The target is the DUF4376 domain-containing protein from Stenotrophomonas.

Target sequence: MYQLTEEIDTIKCLQTGAFIPRGHRLWNDYEAWCTAGNEPEPVPPLFAPGSAQFHRFIRGKAWEWMAQCARDRGYDSIESCCSYVGSAVPRYAQDAIAMIAWRDGVNLALETIESTAEENAPDWRKVQAQLPQPDAFGWPAEQAPEIIGG

Starting minibinder sequence: GRRVRYFVTVYRRDGTIRSIFEMEADEDDPDRARRARAAYRRRMARLDPELALAVAQEPDDEIEIELERVA

The two are predicted to dock like this:
């Protein structure tokens, strides 16, 4: 009856084809259906795992994930964040070191996934779970300024 | 203007629901409908790439939407 999507807070109703967000009244129908013992279909594969198209799609998703993390911390871009690596301001230098290490870890993990694993990483959610997570990289978590010079 | 959350409902030509999603906009934003259609296109490209080309090519005046303030 229902299928998972790339977004954890969006479900697809298979009877109608409608996408339904958490918090909407139609989401209550989905929850009742789950409570009745049903499980949604998994996220459909967008591209064949192992294909060049899949690898390009996954790299785009990974880039946007990292870019959003940089923006959430107040930087204009991944590159802007990384540019502070020699900064005399310790918070900026620490952010830059963390972003570089995380980006490098993500890119190396993607190279491995692209060369060896086909069935174990069928979509972005599964790939992302295998990638280095940003919280492992010593981000100063307490206070990011709203705007850091770009 | 105050930031307000909306459910955006997008309809197919036959009146059935294609997609619902949440967005935030200023209460007095005159471009709310245009922003909702842009958000719909971006979301469909992520959620249903098979439809992405068709959705990107739809004129704005053929994308039927309804906005409902989140309670």
């Amino acid at each position: 009856m229902y299928q998972l999507t790339e977004e954890i807070d969006t479900i697809k109703c298979l009877q109608t084809g409608a996408f339904i967000p958490r918090g909407h009244r139609l989401w209550n129908d989905y929850e009742a259906w789950c409570t009745a013992g049903n499980e949604p279909e998994p996220v459909p594969p967008l591209f064949a795992p192992g294909s060049a198209q899949f690898h390009r799609f996954i790299r785009g998703k990974a880039w946007e994930w990292m870019a959003q993390c940089a923006r959430d911390r107040g930087y204009d871009s991944i590159e802007s964040c990384c540019s502070y690596v020699g900064s005399a301001v310790p918070r900026y230098a620490q952010d830059a070191i963390a972003m570089i290490a995380w980006r490098d870890g993500v890119n190396l993990a993607l190279e491995t996934i692209e060369s060896t694993a086909e069935e174990n990483a069928p979509d972005w959610r599964k790939v992302q779970a295998q990638l280095p997570q940003p919280d492992a990289f010593g981000w100063p978590a307490e206070q990011a300024p709203e705007i850091i010079g770009g | 203007g105050r930031r307000v959350r909306y459910f955006v409902t997008v309809y197919r030509r036959d009146g059935t629901i294609r997609s619902i999603f949440e967005m935030e906009a200023d209460e007095d934003d005159p471009d709310r409908a245009r922003r909702a259609r842009a958000a719909y296109r971006r979301r469909m490209a992520r959620l249903d790439p098979e439809l992405a080309l068709a959705v990107a090519q739809e004129p704005d005046d053929e994308i039927e939407i309804e906005l409902e303030r989140v309670a």

All structures here are predicted, and every verdict on binding is computed from their interfaces rather than measured.

What does I17M+R18H do to the starting binder, our first baseline?

Result: The pair is predicted to be deleterious. Binder loop residue 17 trades its contact with target A18 for one with target L26, while strand residue 18 keeps its backbone hydrogen bond to target F19. The cost could lie in the shifted contact or in losing arginine, and neither mutation is kept.

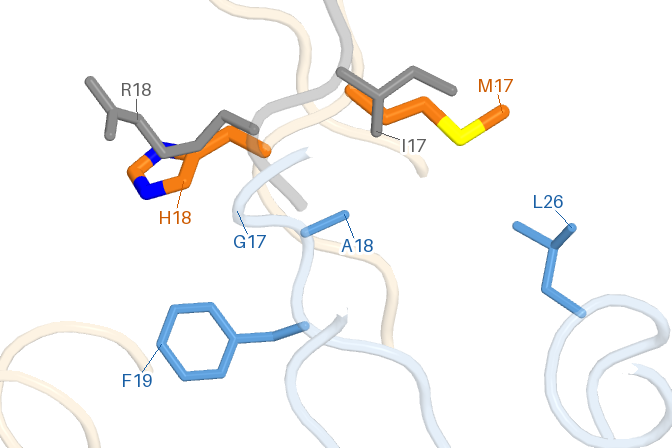
I17M+R18H near target G17, A18, F19 and L26, with old side chains gray, new ones orange and target residues blue. Dashes in these pictures mark polar contacts in a single prediction; the text goes by what most predictions agree on, which may be fewer bonds.

How does the binder fare with L47N+D48M, where its first helix runs into a loop?

Result: It is expected to be a weaker binder. Both positions still touch target F19, but N47 lacks the leucine's contact with target E7. Asparagine may cover this surface less well, though D48M could share the blame. The baseline stays.

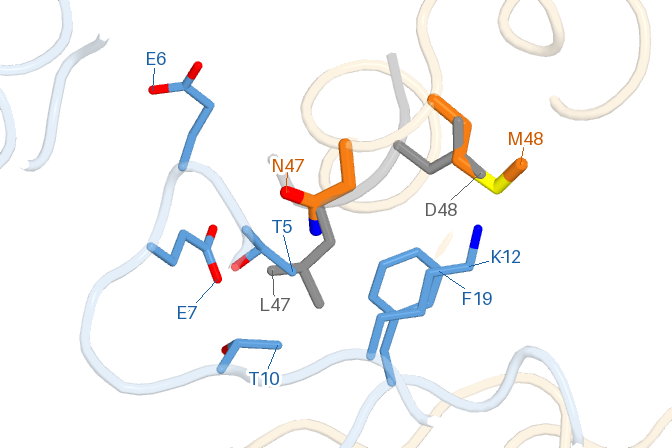
L47N+D48M with target E7, T10, F19 and their neighbors.

What follows from M44I+E64T?

Result: The change is predicted to be neutral. In the binder's first helix, isoleucine rests against target F19 as methionine does, suggesting that either hydrophobic side chain serves. Binder loop position 64 has no lasting target contact in either form. The baseline is unchanged.

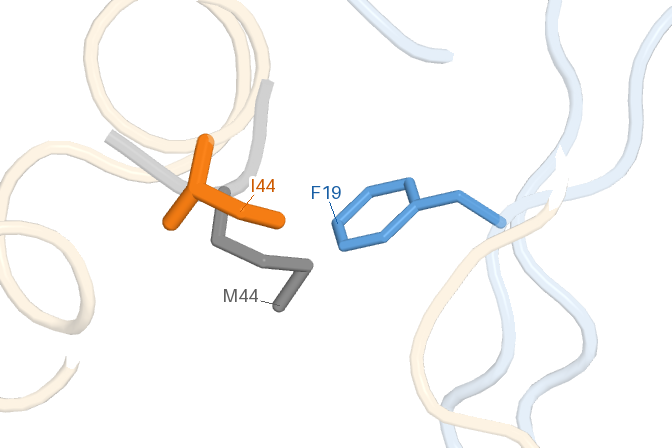
M44I beside target F19.

What happens with F7T+R12S, in the binder's first strand and a nearby loop?

Result: This variant comes out far behind in the prediction, with no reliable placement on the target. In the baseline, binder F7 lies against target P21, G23 and H24, and binder R12 hydrogen-bonds to the backbone of target T16. The shorter replacements probably cannot reach as far, and both are dropped.

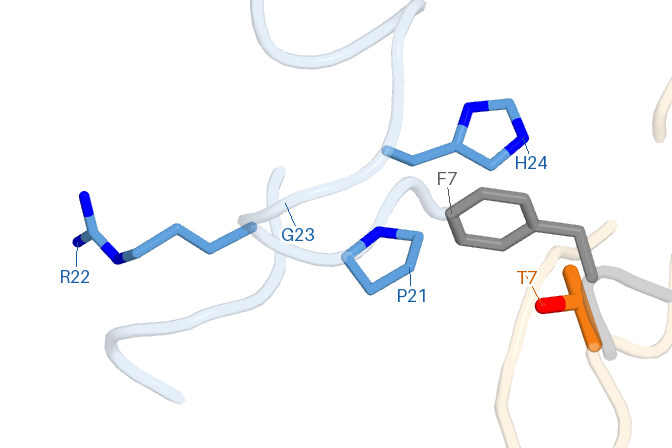
F7T with target P21, R22, G23 and H24.

How does E22I+R46M compare with the baseline?

Result: It is expected to be a stronger binder. Binder R46, in the first helix, forms a salt bridge with target E7 but also sits near the positive charge of target K61. Methionine gives up the bridge and lies against K61, plausibly replacing repulsion with packing. In the second strand, binder I22 gains a contact with target I148, so credit may be shared. Both mutations enter the baseline.

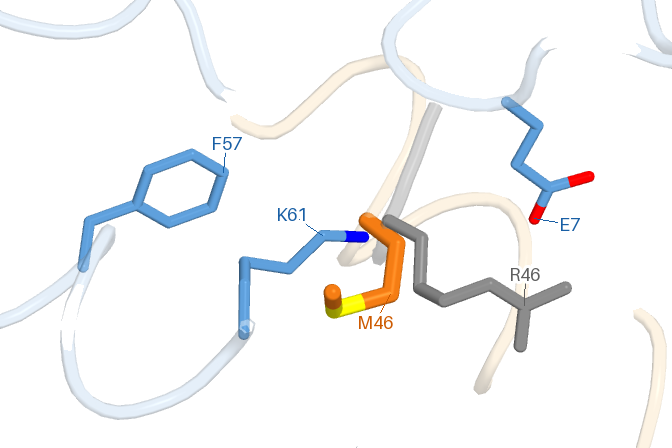
R46M among target E7, F57 and K61.

What about R43Q+L47T, a turn apart on the binder's first helix?

Result: The pair is predicted to be beneficial. Binder Q43 only grazes target E7 and T10, giving up the arginine's salt bridge and hydrogen bond. Binder T47, however, keeps the contacts with target E7 and F19, adds T5 and T10, and makes a backbone hydrogen bond to target E6. Binder E50 now meets target L46, and binder L51 meets target F19. The smaller side chains may let the helix settle closer, and both are carried forward.

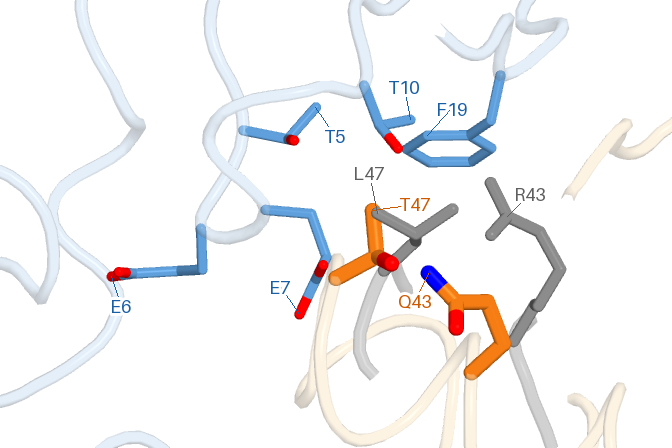
R43Q+L47T with target T5, E6, E7, T10 and F19.

Where does R18K+L51P leave the design?

Result: It comes out behind in the prediction. Binder K18 retains the backbone bond to target F19, but P51 loses the leucine's contact with that residue. Proline also lacks an amide hydrogen and may disturb the binder's second helix, although the lysine's share is unknown. Neither is adopted.

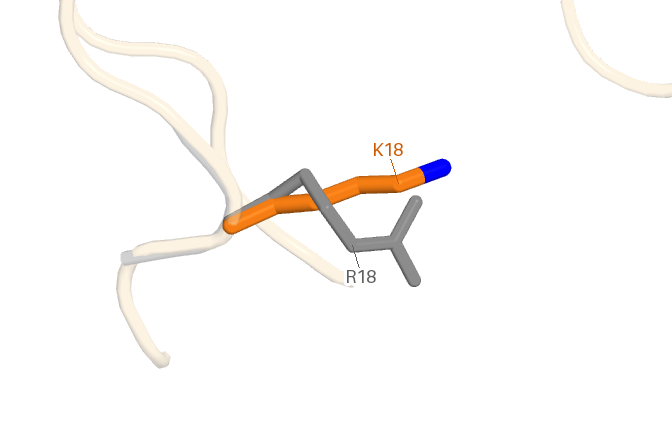
R18K, with no target residue near enough to draw.

What is the effect of F7Y+M46S?

Result: The variant is expected to be a much weaker binder. Binder Y7 keeps the ring's contacts and even adds hydrogen bonds to the backbone of target G23 and H24. Binder S46 still engages target K61, but loses the methionine's contacts with target E7 and E64, and neighboring T47 lets go of target E6, E7 and T10. A loosened helix is a plausible cause, though the tyrosine is not tested alone. The baseline holds.

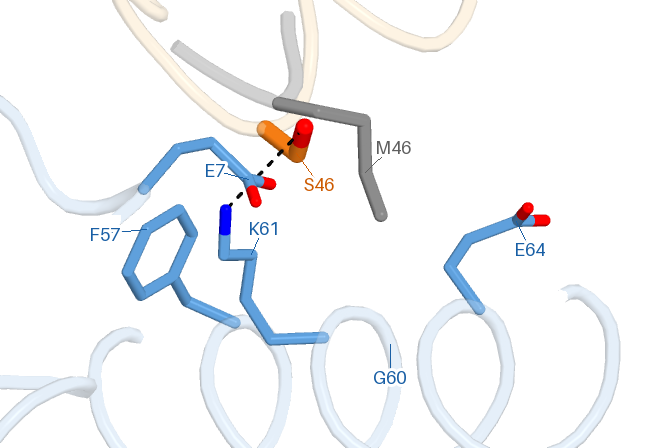
M46S with target E7, K61, E64 and their neighbors.

How does R18L+M46N fare?

Result: It is predicted to be strongly deleterious, and the binder finds no dependable position. In the baseline, binder M46 spans target E7, K61 and E64, which a short polar asparagine is unlikely to match. Binder R18 also changes, in the strand paired with target F19, so the cause stays open. Both are discarded.

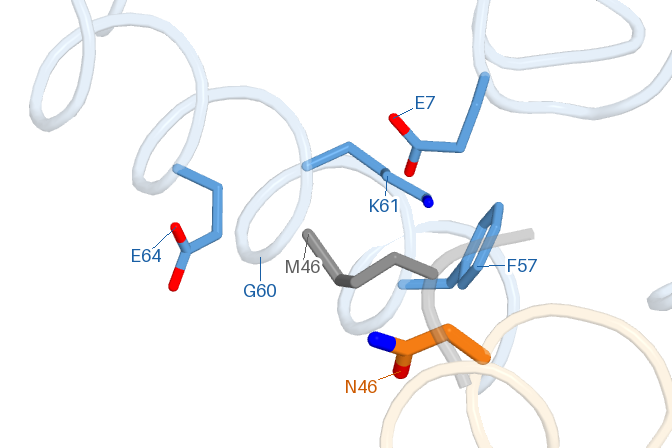
M46N with target E7, F57, G60, K61 and E64.

What does P49F+L51N do in the binder's second helix?

Result: The prediction puts it far behind. Binder P49 nestles against target L46, F47 and F57, whereas phenylalanine touches only F47, and binder N51 leaves target F19. Binder T47 also loses target E6 and T10, and binder E50 loses target L46. This hydrophobic patch seems to suit the compact proline and the leucine, which both stay.

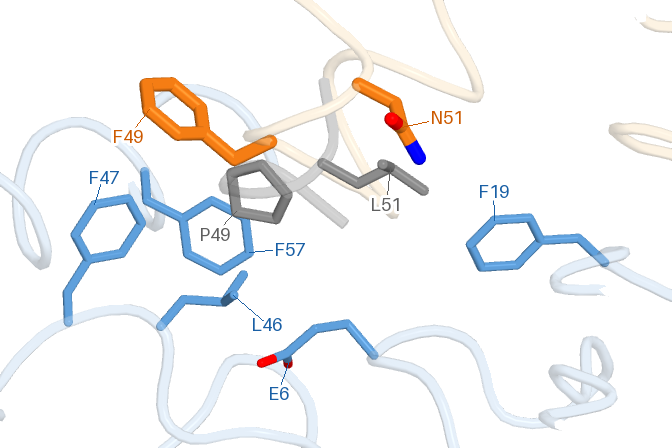
P49F+L51N with target E6, F19, L46, F47 and F57.

What comes of S19L+R42Y?

Result: This design comes out ahead in the prediction. Binder strand residue 19 touches target F19 before and after, but leucine offers the ring more hydrophobic surface. In the first helix, binder R42 has no steady partner, while Y42 lies against target E64 and hydrogen-bonds to it. Either gain could outweigh the contact that binder I22 loses with target P21. Both mutations join the baseline.

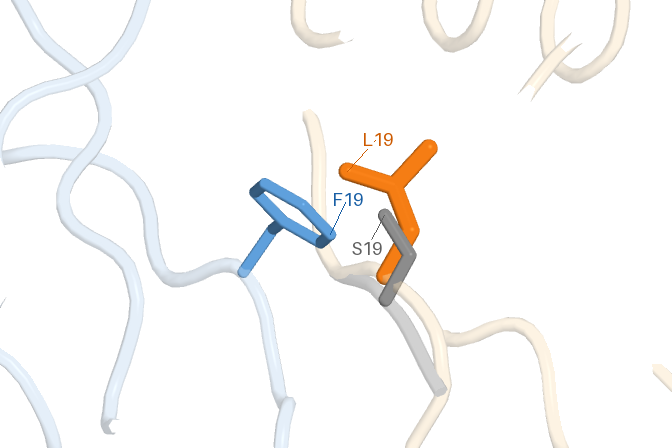
S19L beside target F19.

How does the binder respond to G1T+I20Y?

Result: It is expected to bind much more weakly. Binder position 1 stays clear of the target. In the second strand, binder Y20 keeps the backbone bond to target F19 and the contacts with P21 and H24, and adds target I20 and L26. Yet binder F7 loses target P21, so the larger ring may crowd its neighbor. The pair is set aside.

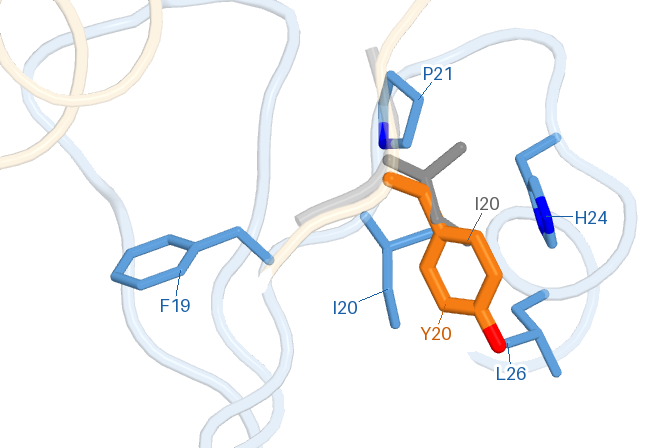
I20Y with target F19, I20, P21, H24 and L26.

What happens when R18E+E24K reverses two charges on the binder's second strand?

Result: The swap is predicted to be strongly deleterious. Binder K24 removes the like-charge pairing with target D72 but finds no partner, and binder E18 keeps the backbone bond to target F19. Farther off, binder T47 loses target E6 and E7. The local contacts do not explain so large a drop, and the baseline stands.

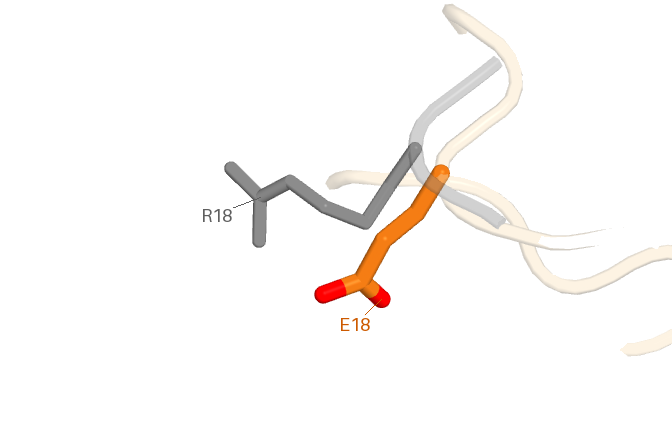
R18E, with no target residue within drawing range.

What about L19E+F21E, on the same strand?

Result: The variant falls far behind in the prediction, with no trustworthy bound arrangement. In the baseline, binder L19 rests on target F19 and binder F21 just brushes target P21. Charges beside these nonpolar rings are probably costly, and might also unsettle the binder's fold. Neither is retained.

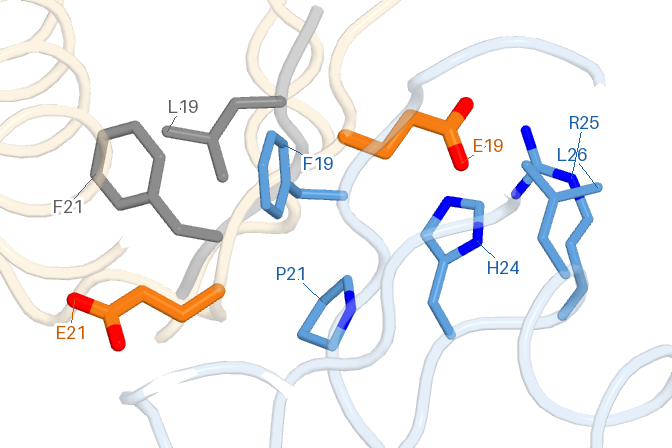
L19E+F21E overlaid on the baseline's pose, with target F19, P21, H24, R25 and L26.

How does R18N+E68Q compare?

Result: It is expected to be a far weaker binder, and its placement is uncertain. Binder E68, in the third strand, forms a salt bridge with target R25 that uncharged glutamine cannot make. Binder R18 is replaced too, so the bridge's own worth is unresolved. The baseline remains.

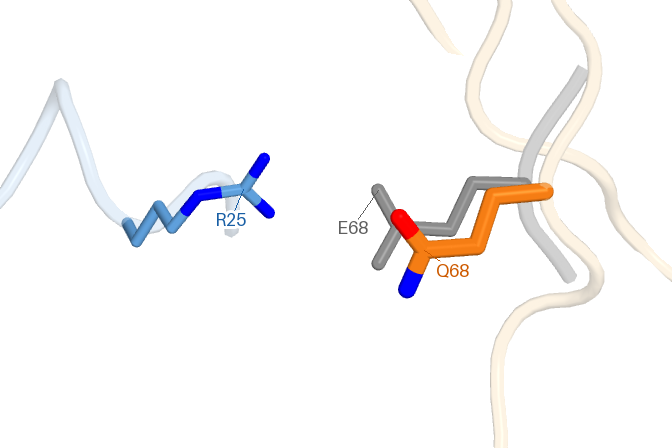
E68Q overlaid on the baseline's pose, beside target R25.

What does Q43R+T47L do, restoring two starting residues?

Result: The reversal is predicted to be strongly deleterious. Binder R43 replaces the glutamine's hydrogen bond to target E7 with a salt bridge, and bonds to target T10 again. Binder L47 touches the same side chains as threonine but lacks the backbone bond to target E6. Binder Y42 also loses target E64, and binder M46 its backbone bond to target K61. The seating of the whole helix appears to matter more than the salt bridge, so Q43 and T47 stay.

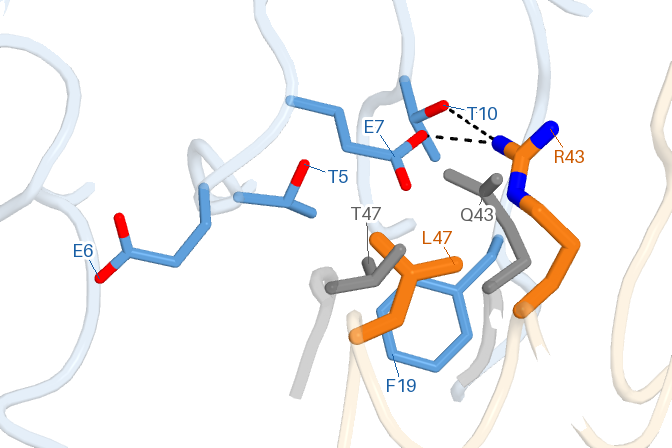
Q43R+T47L with target T5, E6, E7, T10 and F19.

What follows from I20V+Q43A?

Result: The prediction places it far behind the baseline. Binder V20 keeps the isoleucine's partners, target F19, P21 and H24, while binder A43 loses the hydrogen bond to target E7. That loss, or looser packing by valine, may contribute, but the contacts barely account for the size of the drop. Both are dropped.

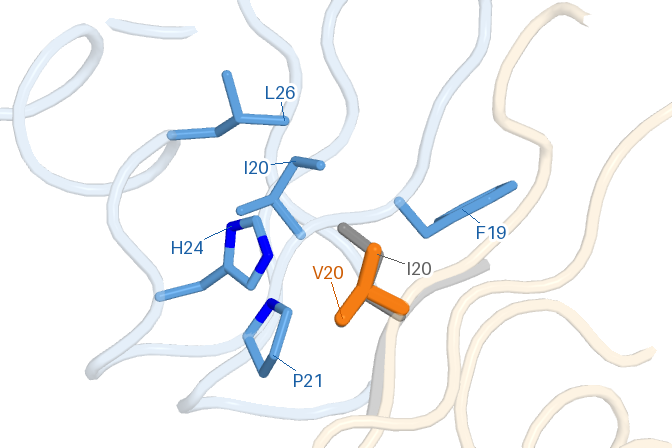
I20V with target F19, I20, P21, H24 and L26.

What is the effect of R18F+M46T?

Result: The variant is expected to bind far more weakly. Binder F18 keeps the backbone bond to target F19, but T46 loses target K61 and E64, and the binder shifts. Binder T47 gains hydrogen bonds to target E7 and K61, while binder L19 leaves target F19 and Y42 leaves target E64. Again a short replacement for M46 may unseat the helix, though position 18 changes as well. Neither is kept.

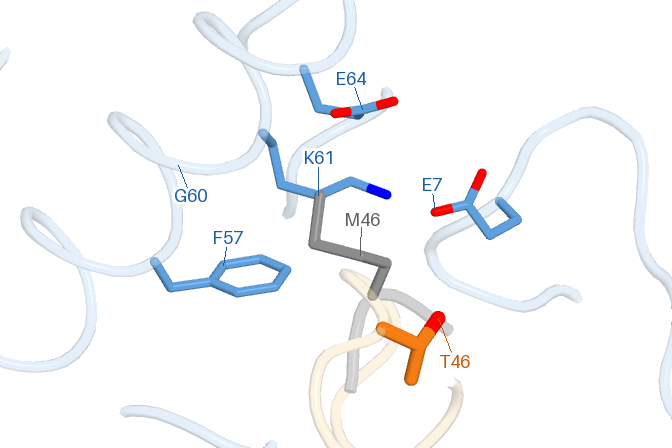
M46T with target E7, F57, G60, K61 and E64.

The best design is therefore the standing baseline, S19L+E22I+R42Y+R43Q+R46M+L47T. It comes out far ahead of the start in the prediction, with a confidently modelled interface.

Final sequence: GRRVRYFVTVYRRDGTIRLIFIMEADEDDPDRARRARAAYRYQMAMTDPELALAVAQEPDDEIEIELERVA

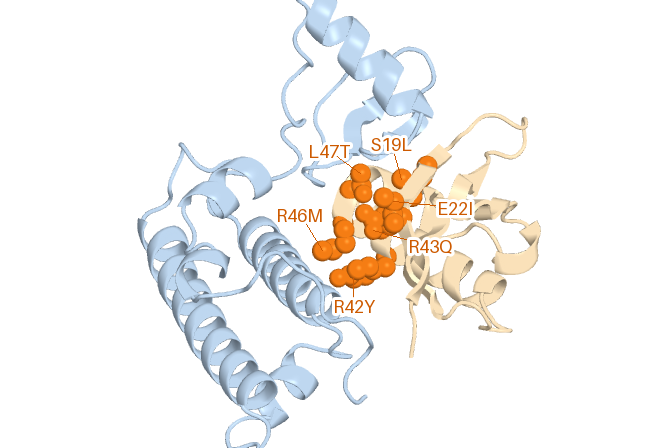
The final complex, with the target pale blue, the binder pale orange and side chains that differ from the start as orange spheres.

What does this target want from a binder? The predictions favor a strand whose positions 18 and 20 pair backbone to backbone with target F19, and nonpolar cover for that ring from binder L19, L51 and methionine or isoleucine at 44. Binder F7 and a medium-sized I20 suit target P21 and H24, and compact P49 suits target L46, F47 and F57.

Along the first helix they favor Y42 against target E64, uncharged Q43 bonding to target E7, long nonpolar M46 against target K61, and small T47 beside target T5, E6, E7 and T10. They also favor keeping binder R12 and E68, which bond to target T16 and R25, and R18, whose every replacement accompanies a predicted loss that its contacts do not explain.

The predictions disfavor short polar residues at binder 46, bulky rings at 20 and 49, acids at 19 and 21, proline or asparagine at 51, and a return to R43 with L47. Because every mutation comes with a partner, these preferences are inferences, but together they favor a well-seated strand and helix over any single added hydrogen bond or salt bridge.